# Designing a nanobody against a BrnT family toxin

The target is a BrnT family toxin from Planctomycetota.

Target sequence: MIQQGRPVASFSELIGVPFYFYQWDNENEQHVAEHGITSEEFEEVVSDPVETQQSQSSGRPMAFGYTASGKYLACVYEFLDDVTVYPITAYEVED

Starting nanobody, numbered sequentially along the chain: EVQLVESGGGVVQPGGSLRLSCVASRIISGLGRMAWYRQTPGNQRDWLATINRGDKIYYADSVKGRFTVSRDNAKNTVYLQMNSLRPEDTALYYCRDLRRKYWGQGTLVTVSS

This is the structural model for those sequences.
């Protein structure tokens, strides 16, 4: 996928739709599940957010957006590279 | 950048049907994720249905089996087909691009004998 340490244009950049790879493991999947949030819901928000911010204390990006059922979530993650997201946590917030 | 116009509301008798339309004037990366909501006076807006990318569709239990969402990408339009209408379906109906917090003015549906 990446040649000589430089990324090639992702599929989402070619068609104008953001596309990330998500690195889920037992720990982060369990973390979001403790808040009643599935990996599918997390990915819905991060791929099509209403807005994004960065934490001043950690620098981690936060995405705010709606799940399919209308829940408004804050999703916290890290980029492992320019196309790979590591989910950290998520929780429902008032919109 | 995206403007949404709901239409198709009106007065209908119980048991009747209506089809609402939601036309997007501009598409960023396709129609994306679109949803229908409704609101009665003095109450919060109720989520009804969502159509995600790839046409996966979700319904609230209150409308499952009676309402159907579809879309026509050539017309930048999402539809809400409402069947077996009841007086409690009387509301202002909104469509929404789930990438935005703004609400349009909606289209009024009145179910009355």
């Amino acid at each position: 996928m990446i040649q000589q340490g430089r990324p090639v244009a992702s599929f989402s950049e070619l068609i104008g739709v953001p596309f990330y790879f998500y690195q889920w493991d037992n720990e982060n999947e369990q973390h979001v599940a403790e808040h009643g949030i599935t990996s599918e819901e997390f990915e819905e928000v991060v791929s099509d957010p209403v807005e994004t911010q960065q934490s001043q204390s950690s620098g981690r990006p936060m995405a705010f957006g709606y799940t399919a059922s209308g829940k408004y979530l804050a999703c916290v993650y890290e980029f492992l590279d320019d196309v790979t997201v590591y989910p950290i946590t998520a929780y429902e917030v008032e919109d | 950048e995206v403007q949404l116009v709901e239409s198709g509301g009106g007065v209908v008798q119980p048991g009747g049907s209506l089809r609402l339309s939601c036309v997007a004037s501009r598409i960023i990366s396709g129609l994306g994720r679109m949803a229908w909501y409704r609101q009665t006076p003095g109450n919060q807006r109720d989520w009804l249905a969502t159509i995600n990318r790839g046409d996966k569709i979700y319904y609230a239990d209150s409308v499952k089996g009676r309402f159907t969402v579809s879309r026509d990408n050539a017309k930048n339009t999402v539809y809400l087909q409402m069947n077996s209408l009841r007086p409690e379906d009387t509301a202002l109906y909104y469509c929404r691009d789930l990438r935005r917090k703004y609400w349009g003015q909606g289209t009024l549906v009145t179910v009355s004998s």

Every structure and outcome here reflects a computational prediction of the interface, not a laboratory measurement.

## CDR2 and CDR3

Problem: What does Thr50Met do in the binder's CDR2?

Solution: It is predicted to weaken binding. Thr50 rests against target Ala68 and hydrogen-bonds to its backbone. Methionine is longer and lacks the hydroxyl, which may explain why no reliable pose emerges. The starting design remains the parent.

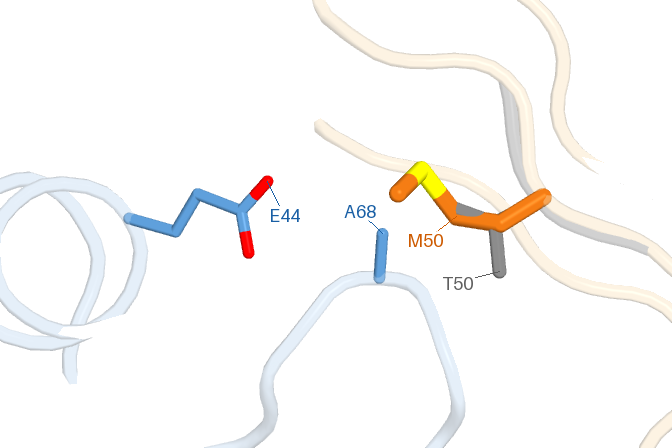
Thr50Met near target Glu44 and Ala68, with the old side chain gray, the new one orange and target residues blue. Dashes in these pictures mark polar contacts in a single prediction; the text follows the consensus of the predictions, so the two can differ.

Problem: How does Leu98Tyr fare in CDR3?

Solution: It is expected to help, and this design becomes the parent. Leucine packs against target Tyr66. Tyrosine keeps that contact, reaches target Ala68 and hydrogen-bonds to the backbones of Ala68 and Gly70, plausibly anchoring CDR3.

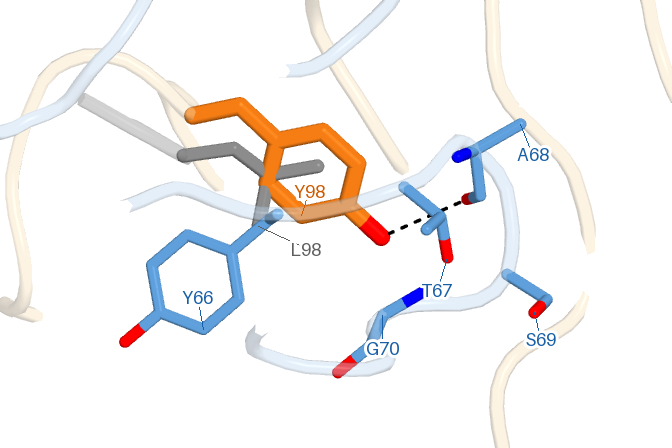
Leu98Tyr beside target residues Tyr66 through Gly70.

Problem: With Tyr98 in the binder, what does Thr50Met do?

Solution: Predicted binding weakens greatly. Threonine's hydrogen bond to target Ala68 is again sacrificed, and the nanobody cannot be placed confidently. Tyr98 apparently cannot compensate.

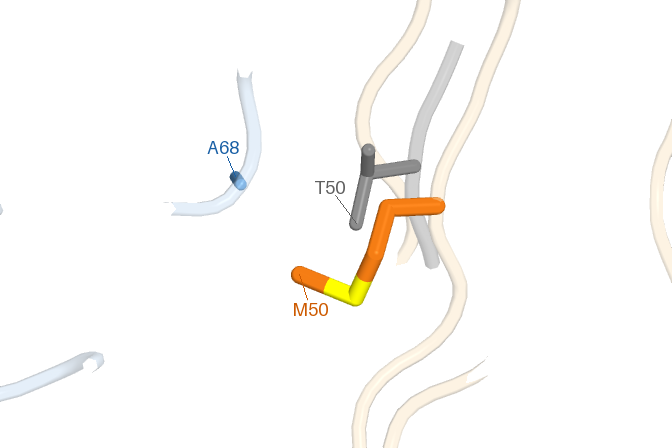
Thr50Met beside target Ala68.

Problem: What follows from Tyr98Asp in CDR3?

Solution: This is expected to hurt badly, leaving the pose uncertain. Short, charged aspartate probably cannot cover target Tyr66 while also reaching the backbone at Ala68 and Gly70.

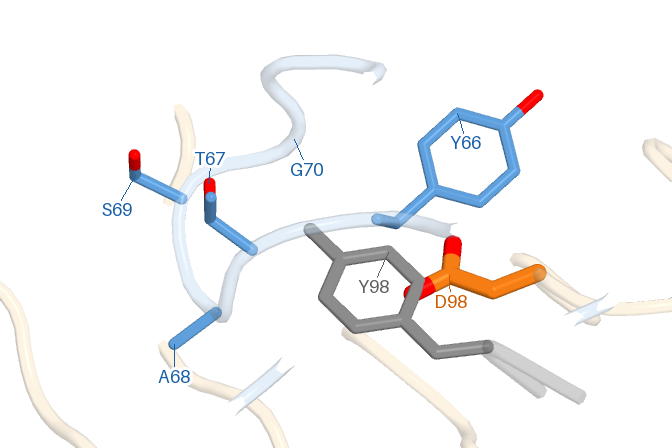
Tyr98Asp with target residues Tyr66 through Gly70.

## Along CDR2

Problem: Gly54Tyr adds a ring to CDR2. What is the effect?

Solution: Predicted binding is about the same, so the parent stays. Glycine has no steady contact, whereas tyrosine lies against target Val17, Pro18 and Asp48. The pose also shifts. Binder Arg33 gains interactions with target Glu44, Asp48 and Tyr66, but binder Arg53 leaves target Val17, Lys56 loses its salt bridge to target Glu40, and Tyr58 loses its hydrogen bond to target Glu44. Gains and losses may cancel.

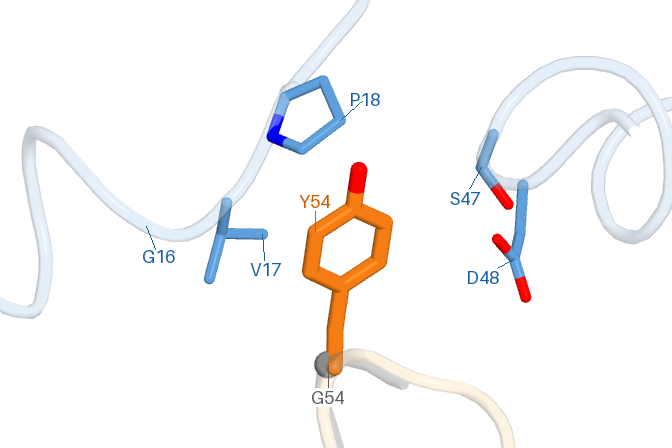
Gly54Tyr near target Val17, Pro18 and Asp48.

Problem: Farther along CDR2, how does Tyr58Leu compare?

Solution: It is expected to make little difference and is not kept. Tyrosine hydrogen-bonds to target Glu40 and Glu44 and packs against both and Ala68. Leucine only grazes Ala68, suggesting that those hydrogen bonds add little overall.

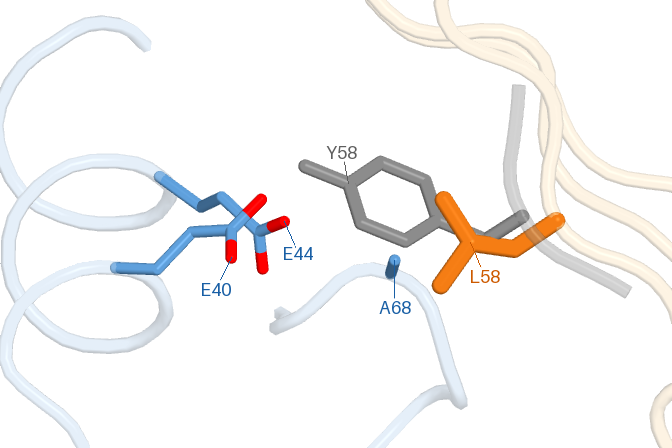
Tyr58Leu with target Glu40, Glu44 and Ala68.

Problem: And Tyr58Gln at the same position?

Solution: Glutamine is predicted to weaken binding, and gives no dependable pose. Since leucine is tolerated, nonpolar bulk near target Ala68 may matter more than hydrogen bonding to the glutamates.

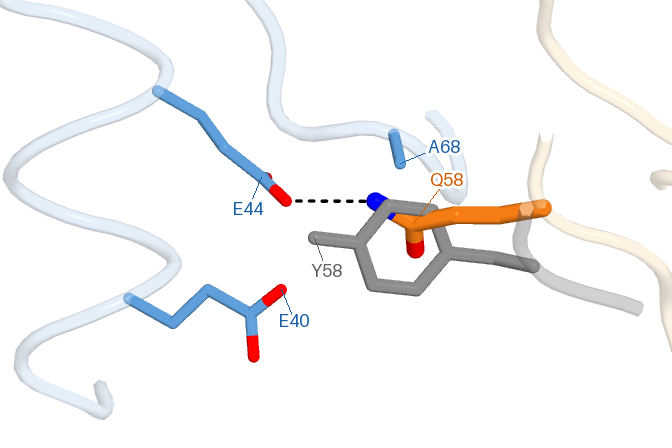
Tyr58Gln with target Glu40, Glu44 and Ala68.

## CDR3, and position 52 of CDR2

Problem: What happens with Tyr98Met in CDR3?

Solution: A large loss in binding is predicted, with no settled pose. Methionine is hydrophobic but cannot reproduce tyrosine's flat ring or its hydrogen bonds to target Ala68 and Gly70.

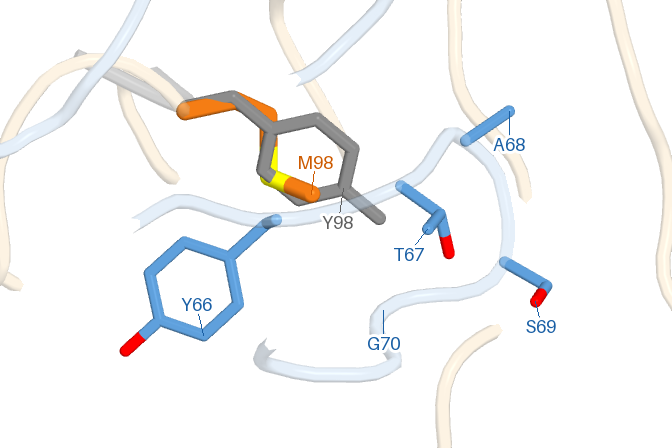
Tyr98Met beside target residues Tyr66 through Gly70.

Problem: How does the binder respond to Tyr98Arg?

Solution: Arginine is expected to hurt severely, and the placement becomes unreliable. It can donate hydrogen bonds, but its charge and flexibility may suit the surface at target Tyr66 and Ala68 poorly.

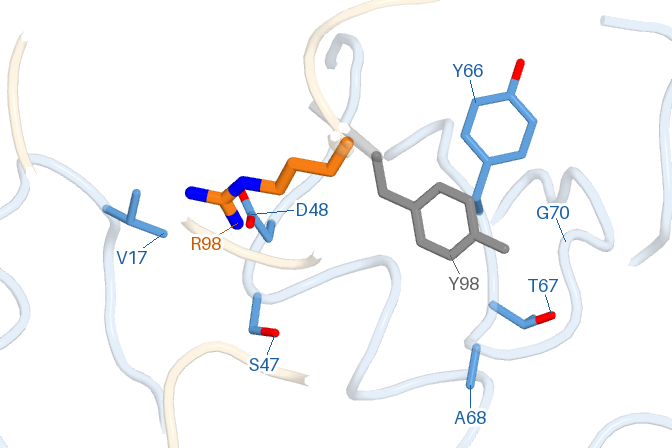
Tyr98Arg near target Asp48, Tyr66, Ala68 and Gly70.

Problem: What about Tyr98Phe in the binder?

Solution: It is predicted to weaken binding sharply, and no trustworthy pose remains. Only the hydroxyl is removed, which points to its hydrogen bonds with the target backbone at Ala68 and Gly70 as central to tyrosine's advantage.

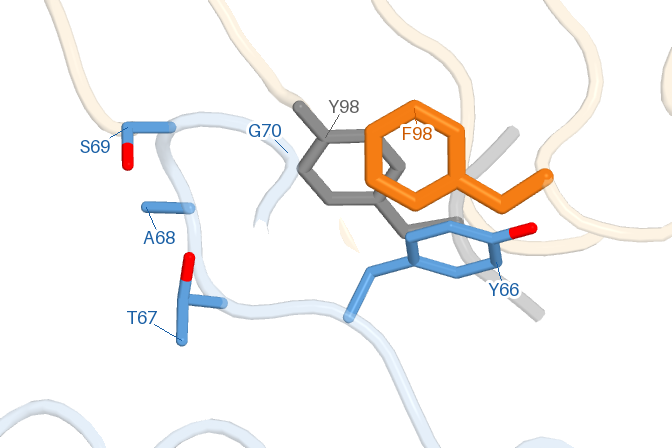
Tyr98Phe beside target residues Tyr66 through Gly70.

Problem: Elsewhere in CDR3, what does Lys101Leu do?

Solution: This design is expected to bind far more weakly and has no convincing pose. Lysine only brushes target Tyr66 and Asp95, so the contacts do not explain so large an effect. Attraction to the acidic Asp95 may contribute.

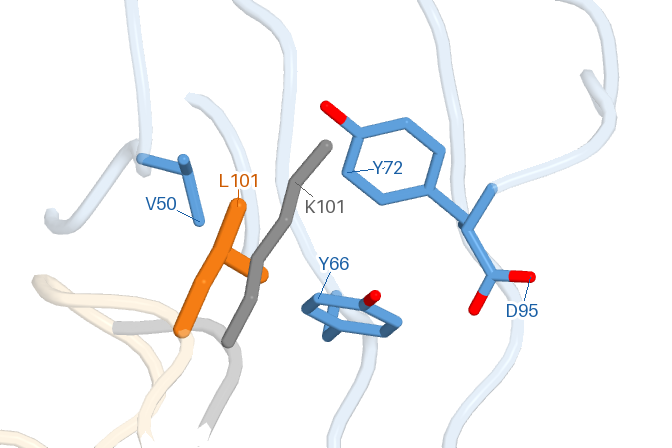
Lys101Leu among target Val50, Tyr66, Tyr72 and Asp95.

Problem: How does Arg96Gln, also in CDR3, fare?

Solution: It is expected to hurt. Arginine lies against target Tyr66 and hydrogen-bonds to it, while the glutamine design cannot be placed reliably. Lost reach or lost charge could be responsible.

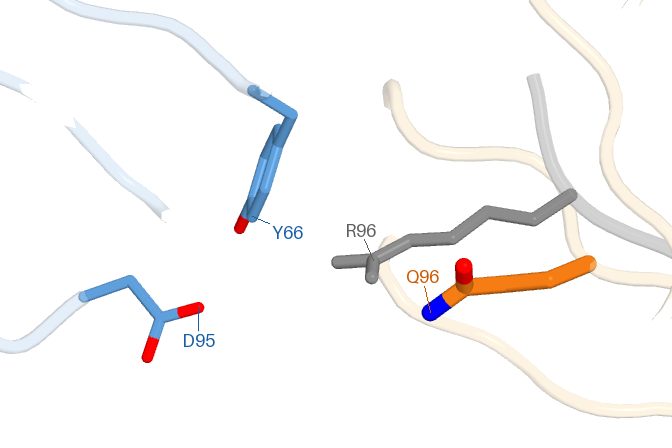
Arg96Gln near target Tyr66 and Asp95.

Problem: In CDR2, what comes of Asn52Ile?

Solution: Predicted binding falls steeply, and the pose is unresolved. Asparagine's faint contact with target Glu44 hardly accounts for this. A branched, nonpolar residue might fit poorly beside that carboxylate or disturb the loop.

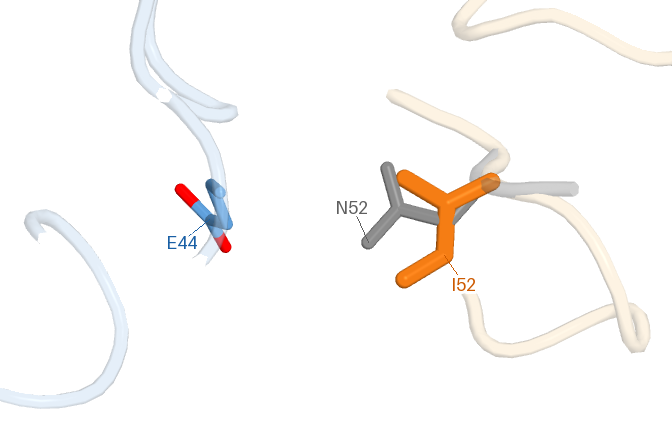
Asn52Ile beside target Glu44.

Problem: Back in CDR3, what is the effect of Arg96Trp?

Solution: Tryptophan is predicted to weaken binding greatly, with no credible pose. Its rigid, uncharged ring may be unable to meet target Tyr66 as arginine does, and its bulk could make it costlier than glutamine.

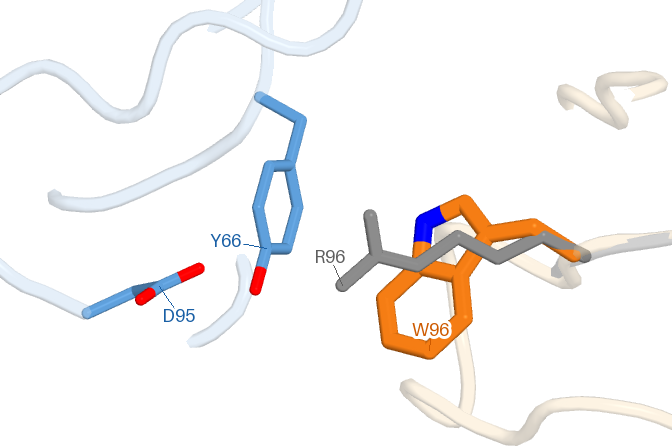
Arg96Trp near target Tyr66 and Asp95.

## CDR1 and CDR2

Problem: What does Arg33Gln do in CDR1?

Solution: It is predicted to strengthen binding, and joins Tyr98 in the parent. Glutamine keeps arginine's hydrogen bond to the backbone of target Tyr66 but gives up packing against Asp48.

The pose shifts, and new hydrogen bonds link binder Tyr37 to the backbone of target Ser69, the binder's Arg53 backbone to target Asp48, and its Tyr98 backbone to target Tyr66. Binder Lys56 loses its salt bridge to target Glu40, while Tyr58 and Arg96 lose hydrogen bonds to target Glu44 and Tyr66, respectively. The benefit may come from this reseating.

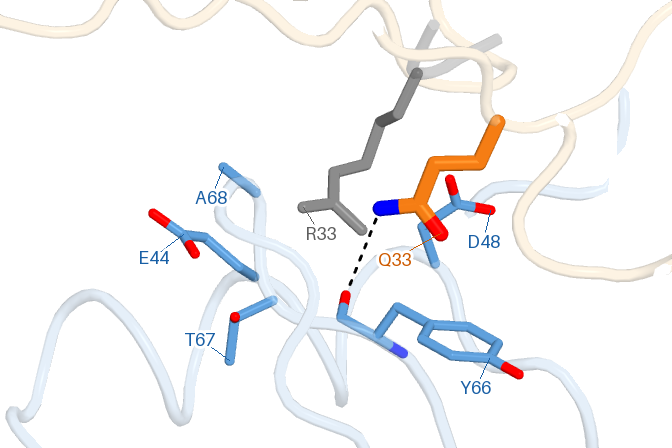
Arg33Gln near target Glu44, Asp48 and Tyr66.

Problem: On this parent, how does Arg53Leu in CDR2 fare?

Solution: Expect it to hurt. Leucine still packs against target Asp48, but the salt bridge and backbone hydrogen bond to it disappear, suggesting that positive charge is useful here. Binder Arg99 also loses a hydrogen bond to the backbone of target Val50.

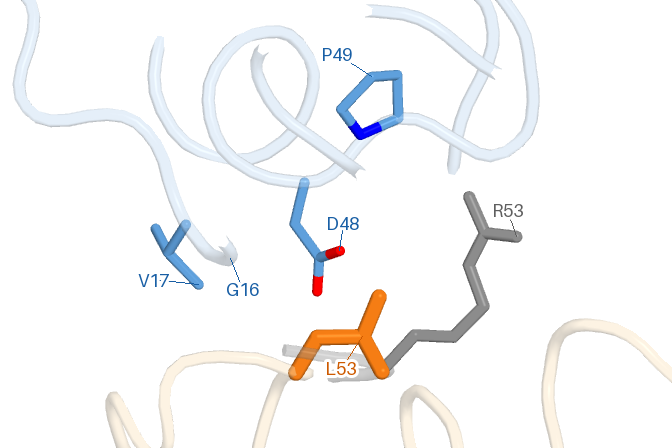
Arg53Leu near target Val17, Asp48 and Pro49.

Problem: What follows from Gln33Phe in CDR1?

Solution: Much weaker binding is predicted, without a clear pose. Phenylalanine's side chain cannot hydrogen-bond to the backbone of target Tyr66, as both glutamine and arginine do, and it may crowd the site.

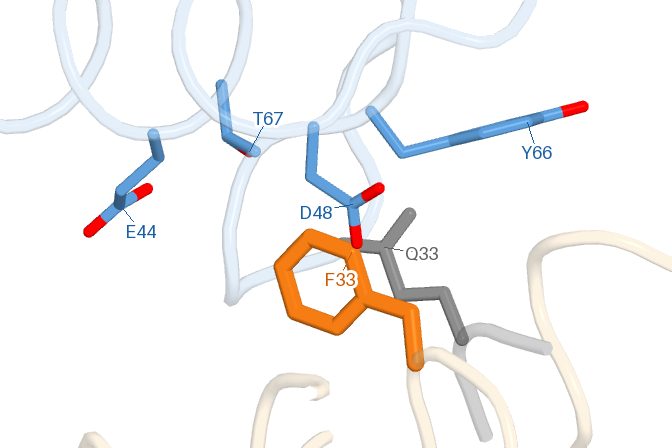
Gln33Phe near target Glu44, Asp48 and Tyr66.

Problem: With Gln33 in the binder, what does Gly54Tyr do in CDR2?

Solution: Here it is expected to help, and it is kept. Glycine scarcely reaches target Val17, whereas tyrosine packs against Val17, Pro18 and Asp48. The same substitution is neutral alongside binder Arg33, so the pose adopted with Gln33 probably accommodates the ring without sacrifices elsewhere.

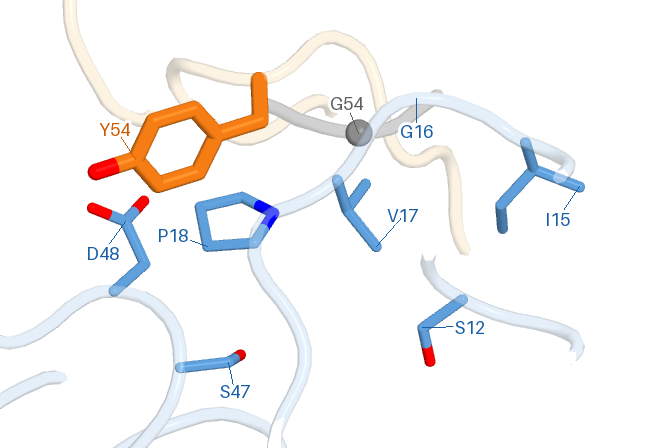
Gly54Tyr near target Val17, Pro18 and Asp48.

## The whole interface

The best design combines Arg33Gln, Gly54Tyr and Leu98Tyr. Its interface is confidently modelled, and it is predicted to bind far more strongly than the starting nanobody.

Final sequence: EVQLVESGGGVVQPGGSLRLSCVASRIISGLGQMAWYRQTPGNQRDWLATINRYDKIYYADSVKGRFTVSRDNAKNTVYLQMNSLRPEDTALYYCRDYRRKYWGQGTLVTVSS

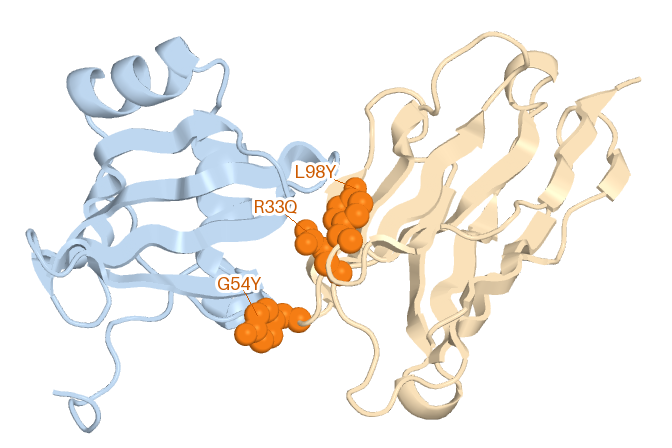
The final complex, with the target pale blue, the binder pale orange and the side chains of binder Gln33, Tyr54 and Tyr98 as orange spheres.

The predictions favor a binder that hydrogen-bonds to the target backbone from Tyr66 to Gly70. On the binder, that means tyrosine with its hydroxyl at 98, small polar threonine at 50 and glutamine at 33, supported by the untested framework residues Tyr37 and Trp47. Around target Asp48, Val17 and Pro18, they favor binder Arg53 for its salt bridge and, once Gln33 is present, Tyr54 for packing. Binder position 58 accepts tyrosine or leucine in the parent tested.

They argue against methionine at binder position 50, phenylalanine at 33, leucine at 53, glutamine at 58 and every tested replacement of Tyr98. They also favor keeping binder Asn52, Arg96 and Lys101, where hydrophobic substitutions are expected to be very costly even when the original contacts look slight.